The target was erbin-like isoform X3 from the sweet potato weevil, Cylas formicarius. The site lay across a row of strands and their adjoining loops, with a hydrophobic patch on one side and several acidic residues on the other.

Target sequence: MGWLSCCECKSKEEKITELDFSRCGISEVPNDVYTNSPTLEVLHLEGNKLKDLPPQLFQCIDLRYLNISDNEIRAIPPLISKLSNLQVLIFSKNVLDGVHPNLHKLNKLTMLDLTALPQ

Starting nanobody sequence: QVQLQESGGGLVQAGGSLRLSCAASGSILRFFNVGWYRQAPGKEREFVAGIRRRGGTKYADSVKGRFTISRDNDTVYLQMNSLKPEDTAVYYCAAVSPGARRASPSDFYWGQGTQVTVSS

The predicted pose of the binder on its target:
Amino acid sequence: MGWLSCCECKSKEEKITELDFSRCGISEVPNDVYTNSPTLEVLHLEGNKLKDLPPQLFQCIDLRYLNISDNEIRAIPPLISKLSNLQVLIFSKNVLDGVHPNLHKLNKLTMLDLTALPQ
Amino acid sequence: QVQLQESGGGLVQAGGSLRLSCAASGSILRFFNVGWYRQAPGKEREFVAGIRRRGGTKYADSVKGRFTISRDNDTVYLQMNSLKPEDTAVYYCAAVSPGARRASPSDFYWGQGTQVTVSS
Repeated sequence: MGWLSCCECKSKEEKITELDFSRCGISEVPNDVYTNSPTLEVLHLEGNKLKDLPPQLFQCIDLRYLNISDNEIRAIPPLISKLSNLQVLIFSKNVLDGVHPNLHKLNKLTMLDLTALPQ
Repeated sequence: QVQLQESGGGLVQAGGSLRLSCAASGSILRFFNVGWYRQAPGKEREFVAGIRRRGGTKYADSVKGRFTISRDNDTVYLQMNSLKPEDTAVYYCAAVSPGARRASPSDFYWGQGTQVTVSS
């Protein structure tokens, strides 16, 4: 059982479909994300200090909503195509200098925000 | 890709009612907190009402008791009763990430707005 704080989003009793680590000052994706990868549908990681999307994140194949805005991420990797159920991807306010073409394989994606940070 | 669409605005006499709707294609609005804002000519855009993804609501003092915000999976509604001439404004729907506790209005995803005019 992980720490229950403002940096966690608690879903209903049986399975975790939603996790919220927004604005928690983290520099690595928490292990709670990976232990819940079979059921996770909504993930908030915005407003942190993440520099990478680790390969294990792409085990969360049921994700429908992913917000990683306001971090320090440089690239959207080829593994992004594993998230085939994704409907919303918010990646604004990062330091992107590379977006892999596999992003176009996300056929359910209806909202994509890649807006760069002005500074 | 996706745009928020407001509807239900119009002209109404003081004391009347209107129901505004806000929707987005792809049924994605269910992932957001949603707020209604309004802007009268020559004034700044101001908060009217908000509803969290999980149902919690908040209202500006000027509309409390008269306006009701509600939602289903795809649509957010603003029921406006006992309308007054000072409610005249363009009403905007805004989608707000649930994790954006101090997000400024520049970080919101805005609709185009719908005019509400309340005549005396």

Numbering runs sequentially along each chain, with no antibody scheme. The structures and the effect of every mutation came from computational prediction, and nothing was measured.

At the start, the binder's CDR1 covered target Tyr65, Val88, Ile90 and Met111, its CDR2 paired with target Glu18, and its CDR3 stretched from target Arg23 to Asp113.

## Design 1: Ile28 to Trp

Mutating Ile28 to Trp in CDR1 tightened the binder's predicted hold. Isoleucine had rested against target Val88 and Met111, whereas tryptophan lay across Thr110 and Met111. Backbone hydrogen bonds from binder Gly26 to target Gln87 and binder Gly99 to target Arg23 disappeared, so the broad ring presumably more than repaid them. This became the running best.

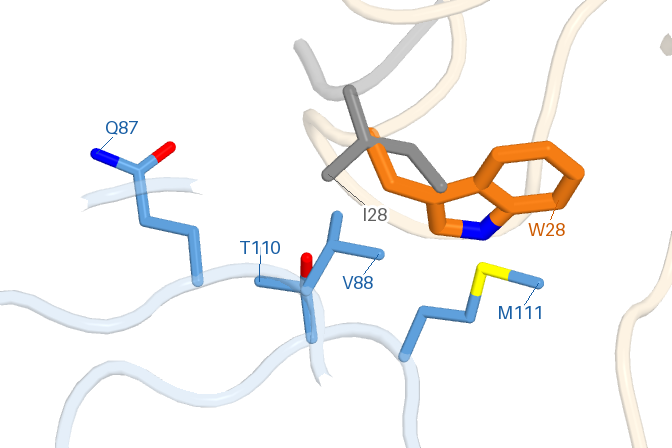
Ile28 to Trp, with the old side chain gray, the new one orange, and target Gln87, Val88, Thr110 and Met111 blue. These views use one predicted model apiece and draw its polar contacts as dashes; a bond that most other predictions lack is treated as absent in the text.

## Design 2: Ser97 to Gly

The Ser97 to Gly variant was predicted to bind worse than the running best. This CDR3 serine had hydrogen-bonded to target Glu46 and Asn67. Glycine only grazed target Tyr65 and the binder shifted, suggesting that the hydroxyl helped position the loop.

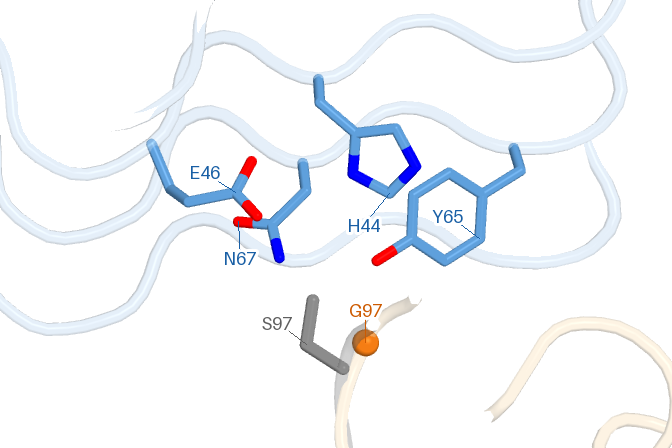
Ser97 to Gly beside target His44, Glu46, Tyr65 and Asn67.

## Design 3: Phe31 to Leu

Variant Phe31 to Leu behaved in the model as a severely compromised binder. The CDR1 ring had nestled among target Arg64, Tyr65, Gln87 and Val88. With leucine the binder could not be placed reliably; perhaps a smaller, branched side chain could not span those residues.

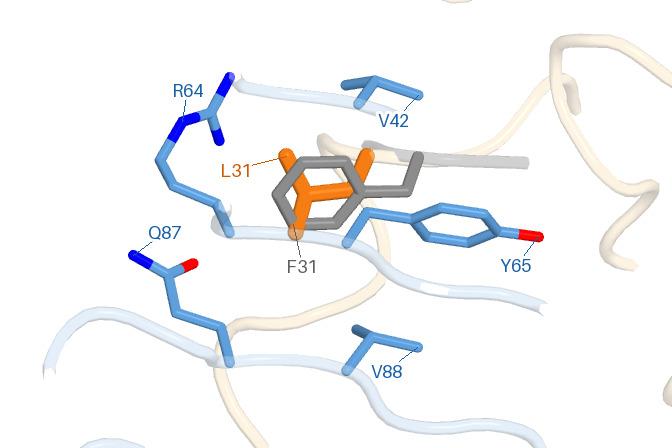
Phe31 to Leu among target Val42, Arg64, Tyr65, Gln87 and Val88.

## Design 4: Gly99 to Arg

Changing Gly99 to Arg in CDR3 loosened the predicted hold. Glycine had only skimmed target Asp20, Ser22, His44 and Glu46. Arginine pressed against Asp20 and His44, formed a salt bridge with Asp20 and made a backbone hydrogen bond to target Arg23. These apparent gains did not explain the decline.

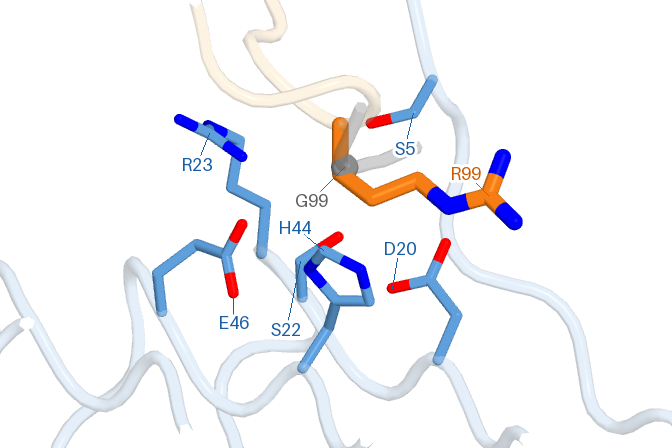
Gly99 to Arg near target Asp20, Ser22, Arg23, His44 and Glu46.

## Design 5: Trp28 to Val

The Trp28 to Val variant was expected to bind far worse. Tryptophan had covered target Thr110 and Met111, and valine gave no dependable arrangement of the complex. Though hydrophobic, it was probably too short to cover that surface.

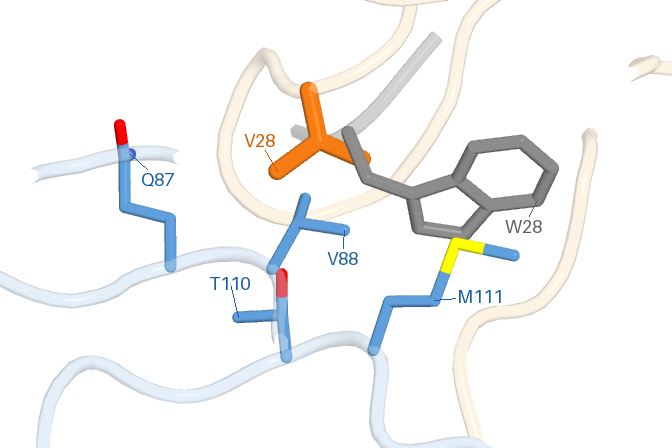
Trp28 to Val beside target Gln87, Val88, Thr110 and Met111.

## Design 6: Phe32 to Leu

Variant Phe32 to Leu was modelled as a much poorer binder. This CDR1 phenylalanine had sat in the middle of the hydrophobic patch, touching target Tyr65, Val88, Ile90 and Met111. Leucine left the binder's position uncertain, suggesting that the flat ring mattered beyond its hydrophobicity.

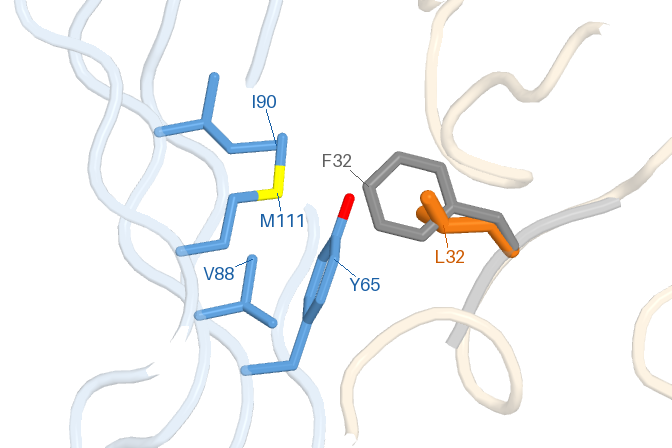
Phe32 to Leu, laid onto the earlier design's pose, with target Tyr65, Val88, Ile90 and Met111.

## Design 7: Arg101 to Phe

Mutating Arg101 to Phe in CDR3 left the predicted hold neither tighter nor looser. Arginine had merely brushed target Ser22 and Arg23, and phenylalanine found no lasting partner. There was apparently little to lose here, and the running best kept its arginine.

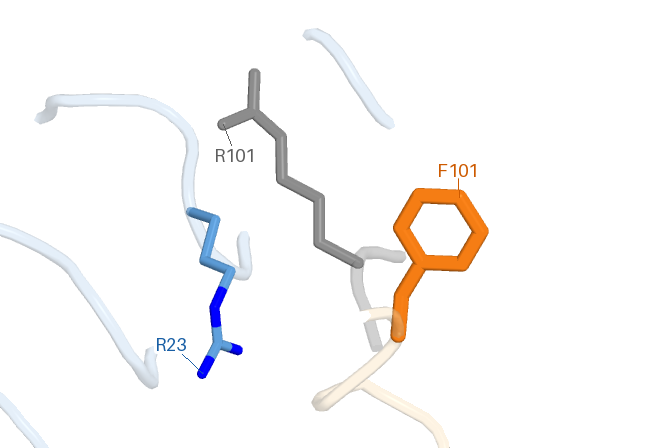
Arg101 to Phe near target Arg23.

## Design 8: Trp28 to Met

The Trp28 to Met variant bound far worse in the prediction. With the ring over target Thr110 and Met111 removed, no trustworthy binding geometry emerged. Methionine has more reach than valine, but a thin, flexible chain seemed a poor substitute for a rigid face.

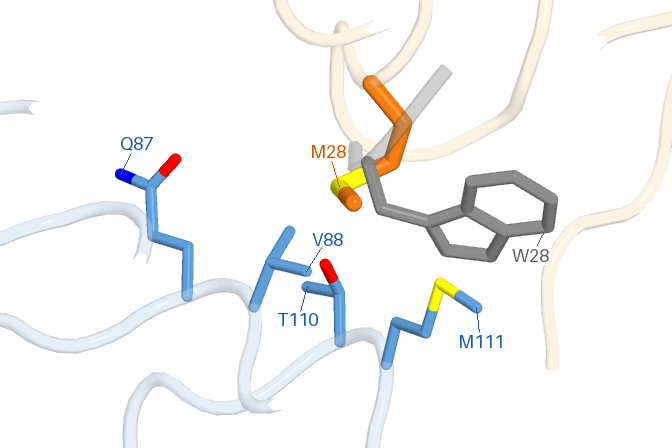
Trp28 to Met beside target Gln87, Val88, Thr110 and Met111.

## Design 9: Ala100 to Tyr

Variant Ala100 to Tyr behaved in the model as a binder equivalent to the running best. Neither residue at this CDR3 position touched the target consistently, so the added ring apparently had nothing to settle against. Alanine stayed.

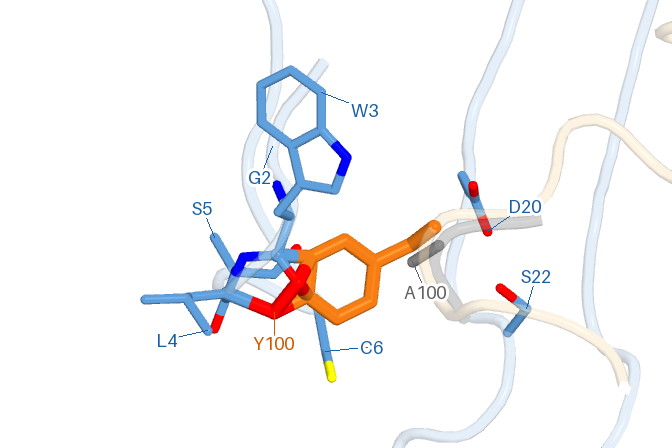
Ala100 to Tyr with target Gly2 through Cys6, Asp20 and Ser22.

## Design 10: Trp28 to Asn

Changing Trp28 to Asn greatly loosened the predicted hold. Where tryptophan had lain against target Thr110 and Met111, asparagine gave a model too uncertain to read contacts from. A small amide that needs hydrogen-bond partners was probably ill suited to covering methionine.

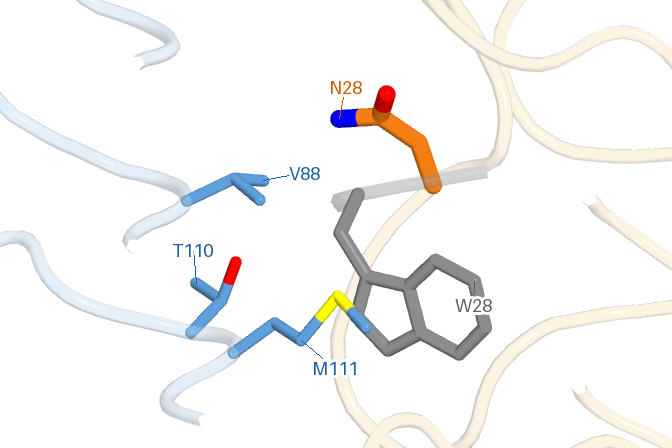
Trp28 to Asn, laid onto the earlier design's pose, with target Val88, Thr110 and Met111.

## Design 11: Phe32 to Tyr

The Phe32 to Tyr variant was predicted to bind far worse. Only a hydroxyl was added to the ring contacting target Tyr65, Val88, Ile90 and Met111, yet the binder lost any reliable placement. The hydroxyl may have lacked room, or been buried without a partner.

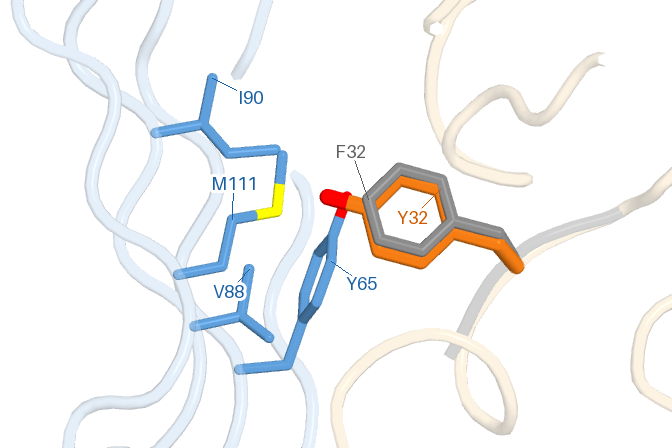
Phe32 to Tyr, superposed on the earlier design's pose, with target Tyr65, Val88, Ile90 and Met111.

## Design 12: Arg53 to Phe

Variant Arg53 to Phe came out of the prediction as a badly compromised binder. The CDR2 arginine had formed a salt bridge with target Glu18, which phenylalanine cannot do, and the complex became ill defined. The binder's Arg54, which shared that glutamate, was apparently insufficient alone.

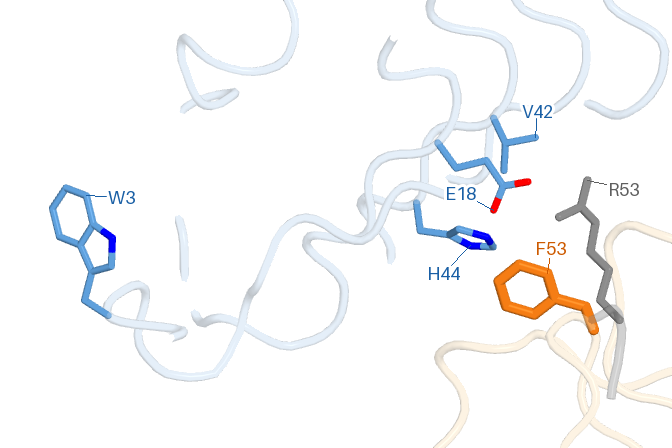
Arg53 to Phe near target Trp3, Glu18, Val42 and His44.

## Design 13: Phe31 to Trp

Mutating Phe31 to Trp tightened the predicted hold. Tryptophan kept the contacts with target Arg64, Tyr65, Gln87 and Val88, reached Val42 and hydrogen-bonded to Gln87. Binder Arg30 also no longer sat close to the like-charged target Arg64. Wider packing, the new bond and reduced repulsion may all have contributed. The new running best carried Trp28 and Trp31.

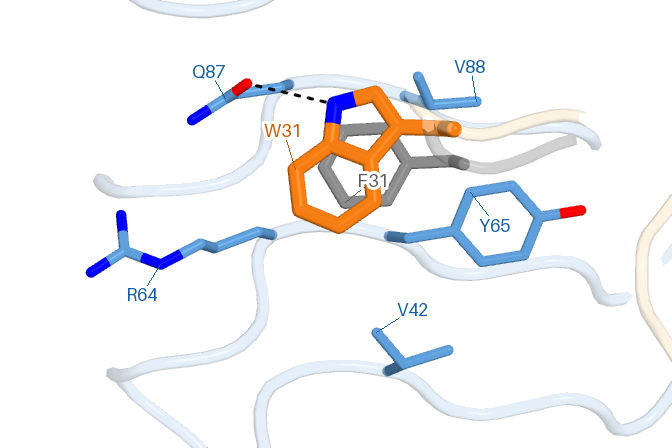
Phe31 to Trp among target Val42, Arg64, Tyr65, Gln87 and Val88.

## Design 14: Gly99 to Arg

The Gly99 to Arg variant, now with Trp31 present, was expected to bind far worse. In place of glycine's glancing contacts, arginine formed a salt bridge with target Asp20 and both touched and hydrogen-bonded to Ser22. However, binder Ala100 lost its backbone hydrogen bond to Asp20. In both backgrounds, accommodating the long side chain may have cost more than its charge returned.

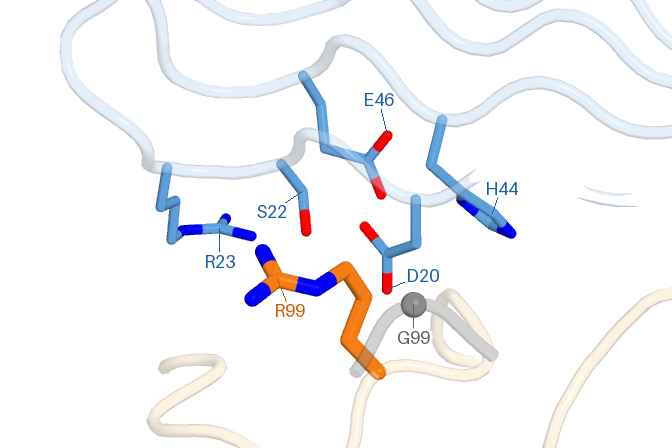
Gly99 to Arg with target Asp20, Ser22, Arg23, His44 and Glu46.

## Design 15: Gly99 to Ala

Variant Gly99 to Ala behaved in the model as an improved binder. Where glycine had lightly touched target Asp20, Ser22, His44 and Glu46, alanine settled against His44, although binder Ser97 lost a hydrogen bond to target Tyr65. A methyl group plausibly filled a space too tight for arginine, and may have stiffened the loop. Ala99 joined both tryptophans in the running best.

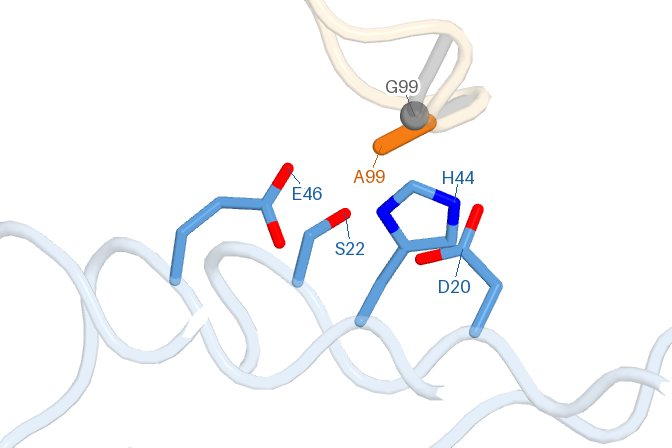
Gly99 to Ala beside target Asp20, Ser22, His44 and Glu46.

## Design 16: Phe32 to Thr

Changing Phe32 to Thr made the predicted hold much looser. Without the ring against target Tyr65, Val88, Ile90 and Met111, the binder found no convincing position. Threonine is smaller and more polar, and together with leucine and tyrosine it pointed to a site selective for both shape and hydrophobicity.

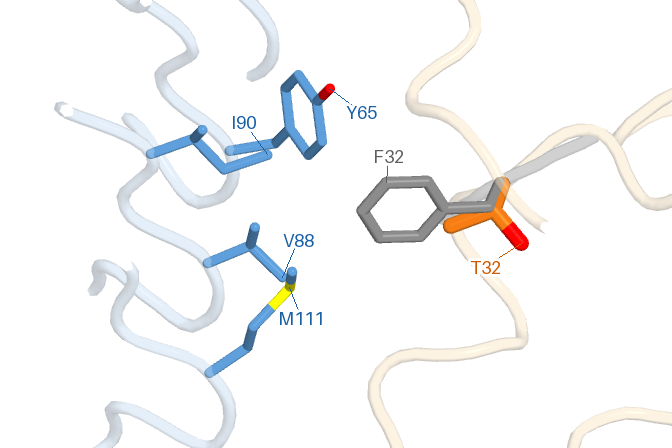
Phe32 to Thr, laid onto the earlier design's pose, with target Tyr65, Val88, Ile90 and Met111.

## Design 17: Arg102 to Gln

The Arg102 to Gln variant was predicted to bind about as well as the running best. Either residue at this CDR3 position only grazed target Arg23. Binder Arg101 gained packing against target Cys6 and hydrogen bonds to the backbones of Cys6 and Asp20, without evident benefit. The mutation was not kept.

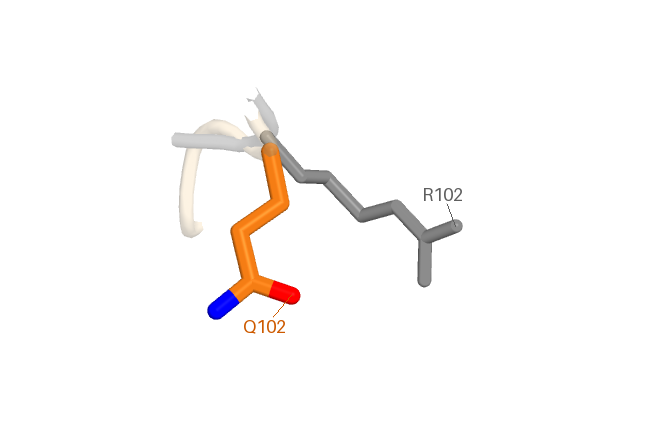
Arg102 to Gln, with no target residue close enough to be drawn.

## What the predictions favored

The best design overall combined Ile28 to Trp, Phe31 to Trp and Gly99 to Ala. It was predicted to bind far better than the starting nanobody, with a confidently modelled interface.

Final sequence: QVQLQESGGGLVQAGGSLRLSCAASGSWLRWFNVGWYRQAPGKEREFVAGIRRRGGTKYADSVKGRFTISRDNDTVYLQMNSLKPEDTAVYYCAAVSPAARRASPSDFYWGQGTQVTVSS

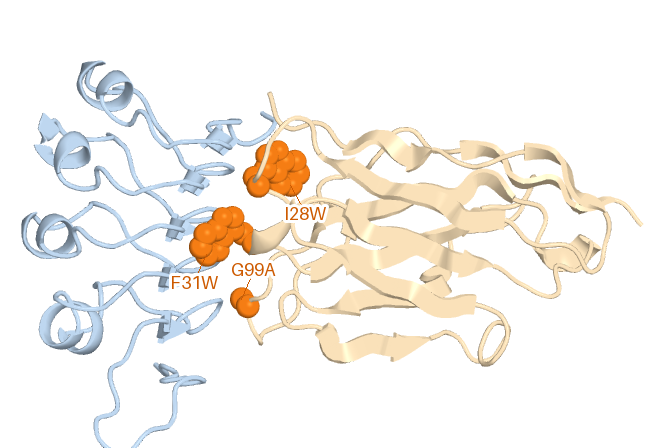
The final complex, with the target pale blue, the binder pale orange and the side chains that differ from the start as orange spheres.

The predictions favored an aromatic CDR1 over the target's hydrophobic patch. Binder positions 28 and 31 did best with tryptophan, the first covering target Thr110 and Met111 and the second spanning Val42, Arg64, Tyr65, Gln87 and Val88. Binder position 32 preferred phenylalanine to every replacement tried.

On the polar side, they favored binder Arg53 opposite target Glu18, the hydroxyl of binder Ser97 at target Glu46, and the small binder Ala99 against target His44. Binder Arg54, Asp107 and Tyr109 also made polar contacts but were never varied, while the single substitutions tried at binder positions 100 to 102 made little difference.

The changes to avoid in the binder, by these predictions, were smaller side chains at 28, 31 or 32, a hydroxyl on the ring at 32, loss of the charge at 53 or the hydroxyl at 97, and arginine at 99, even with a salt bridge on offer.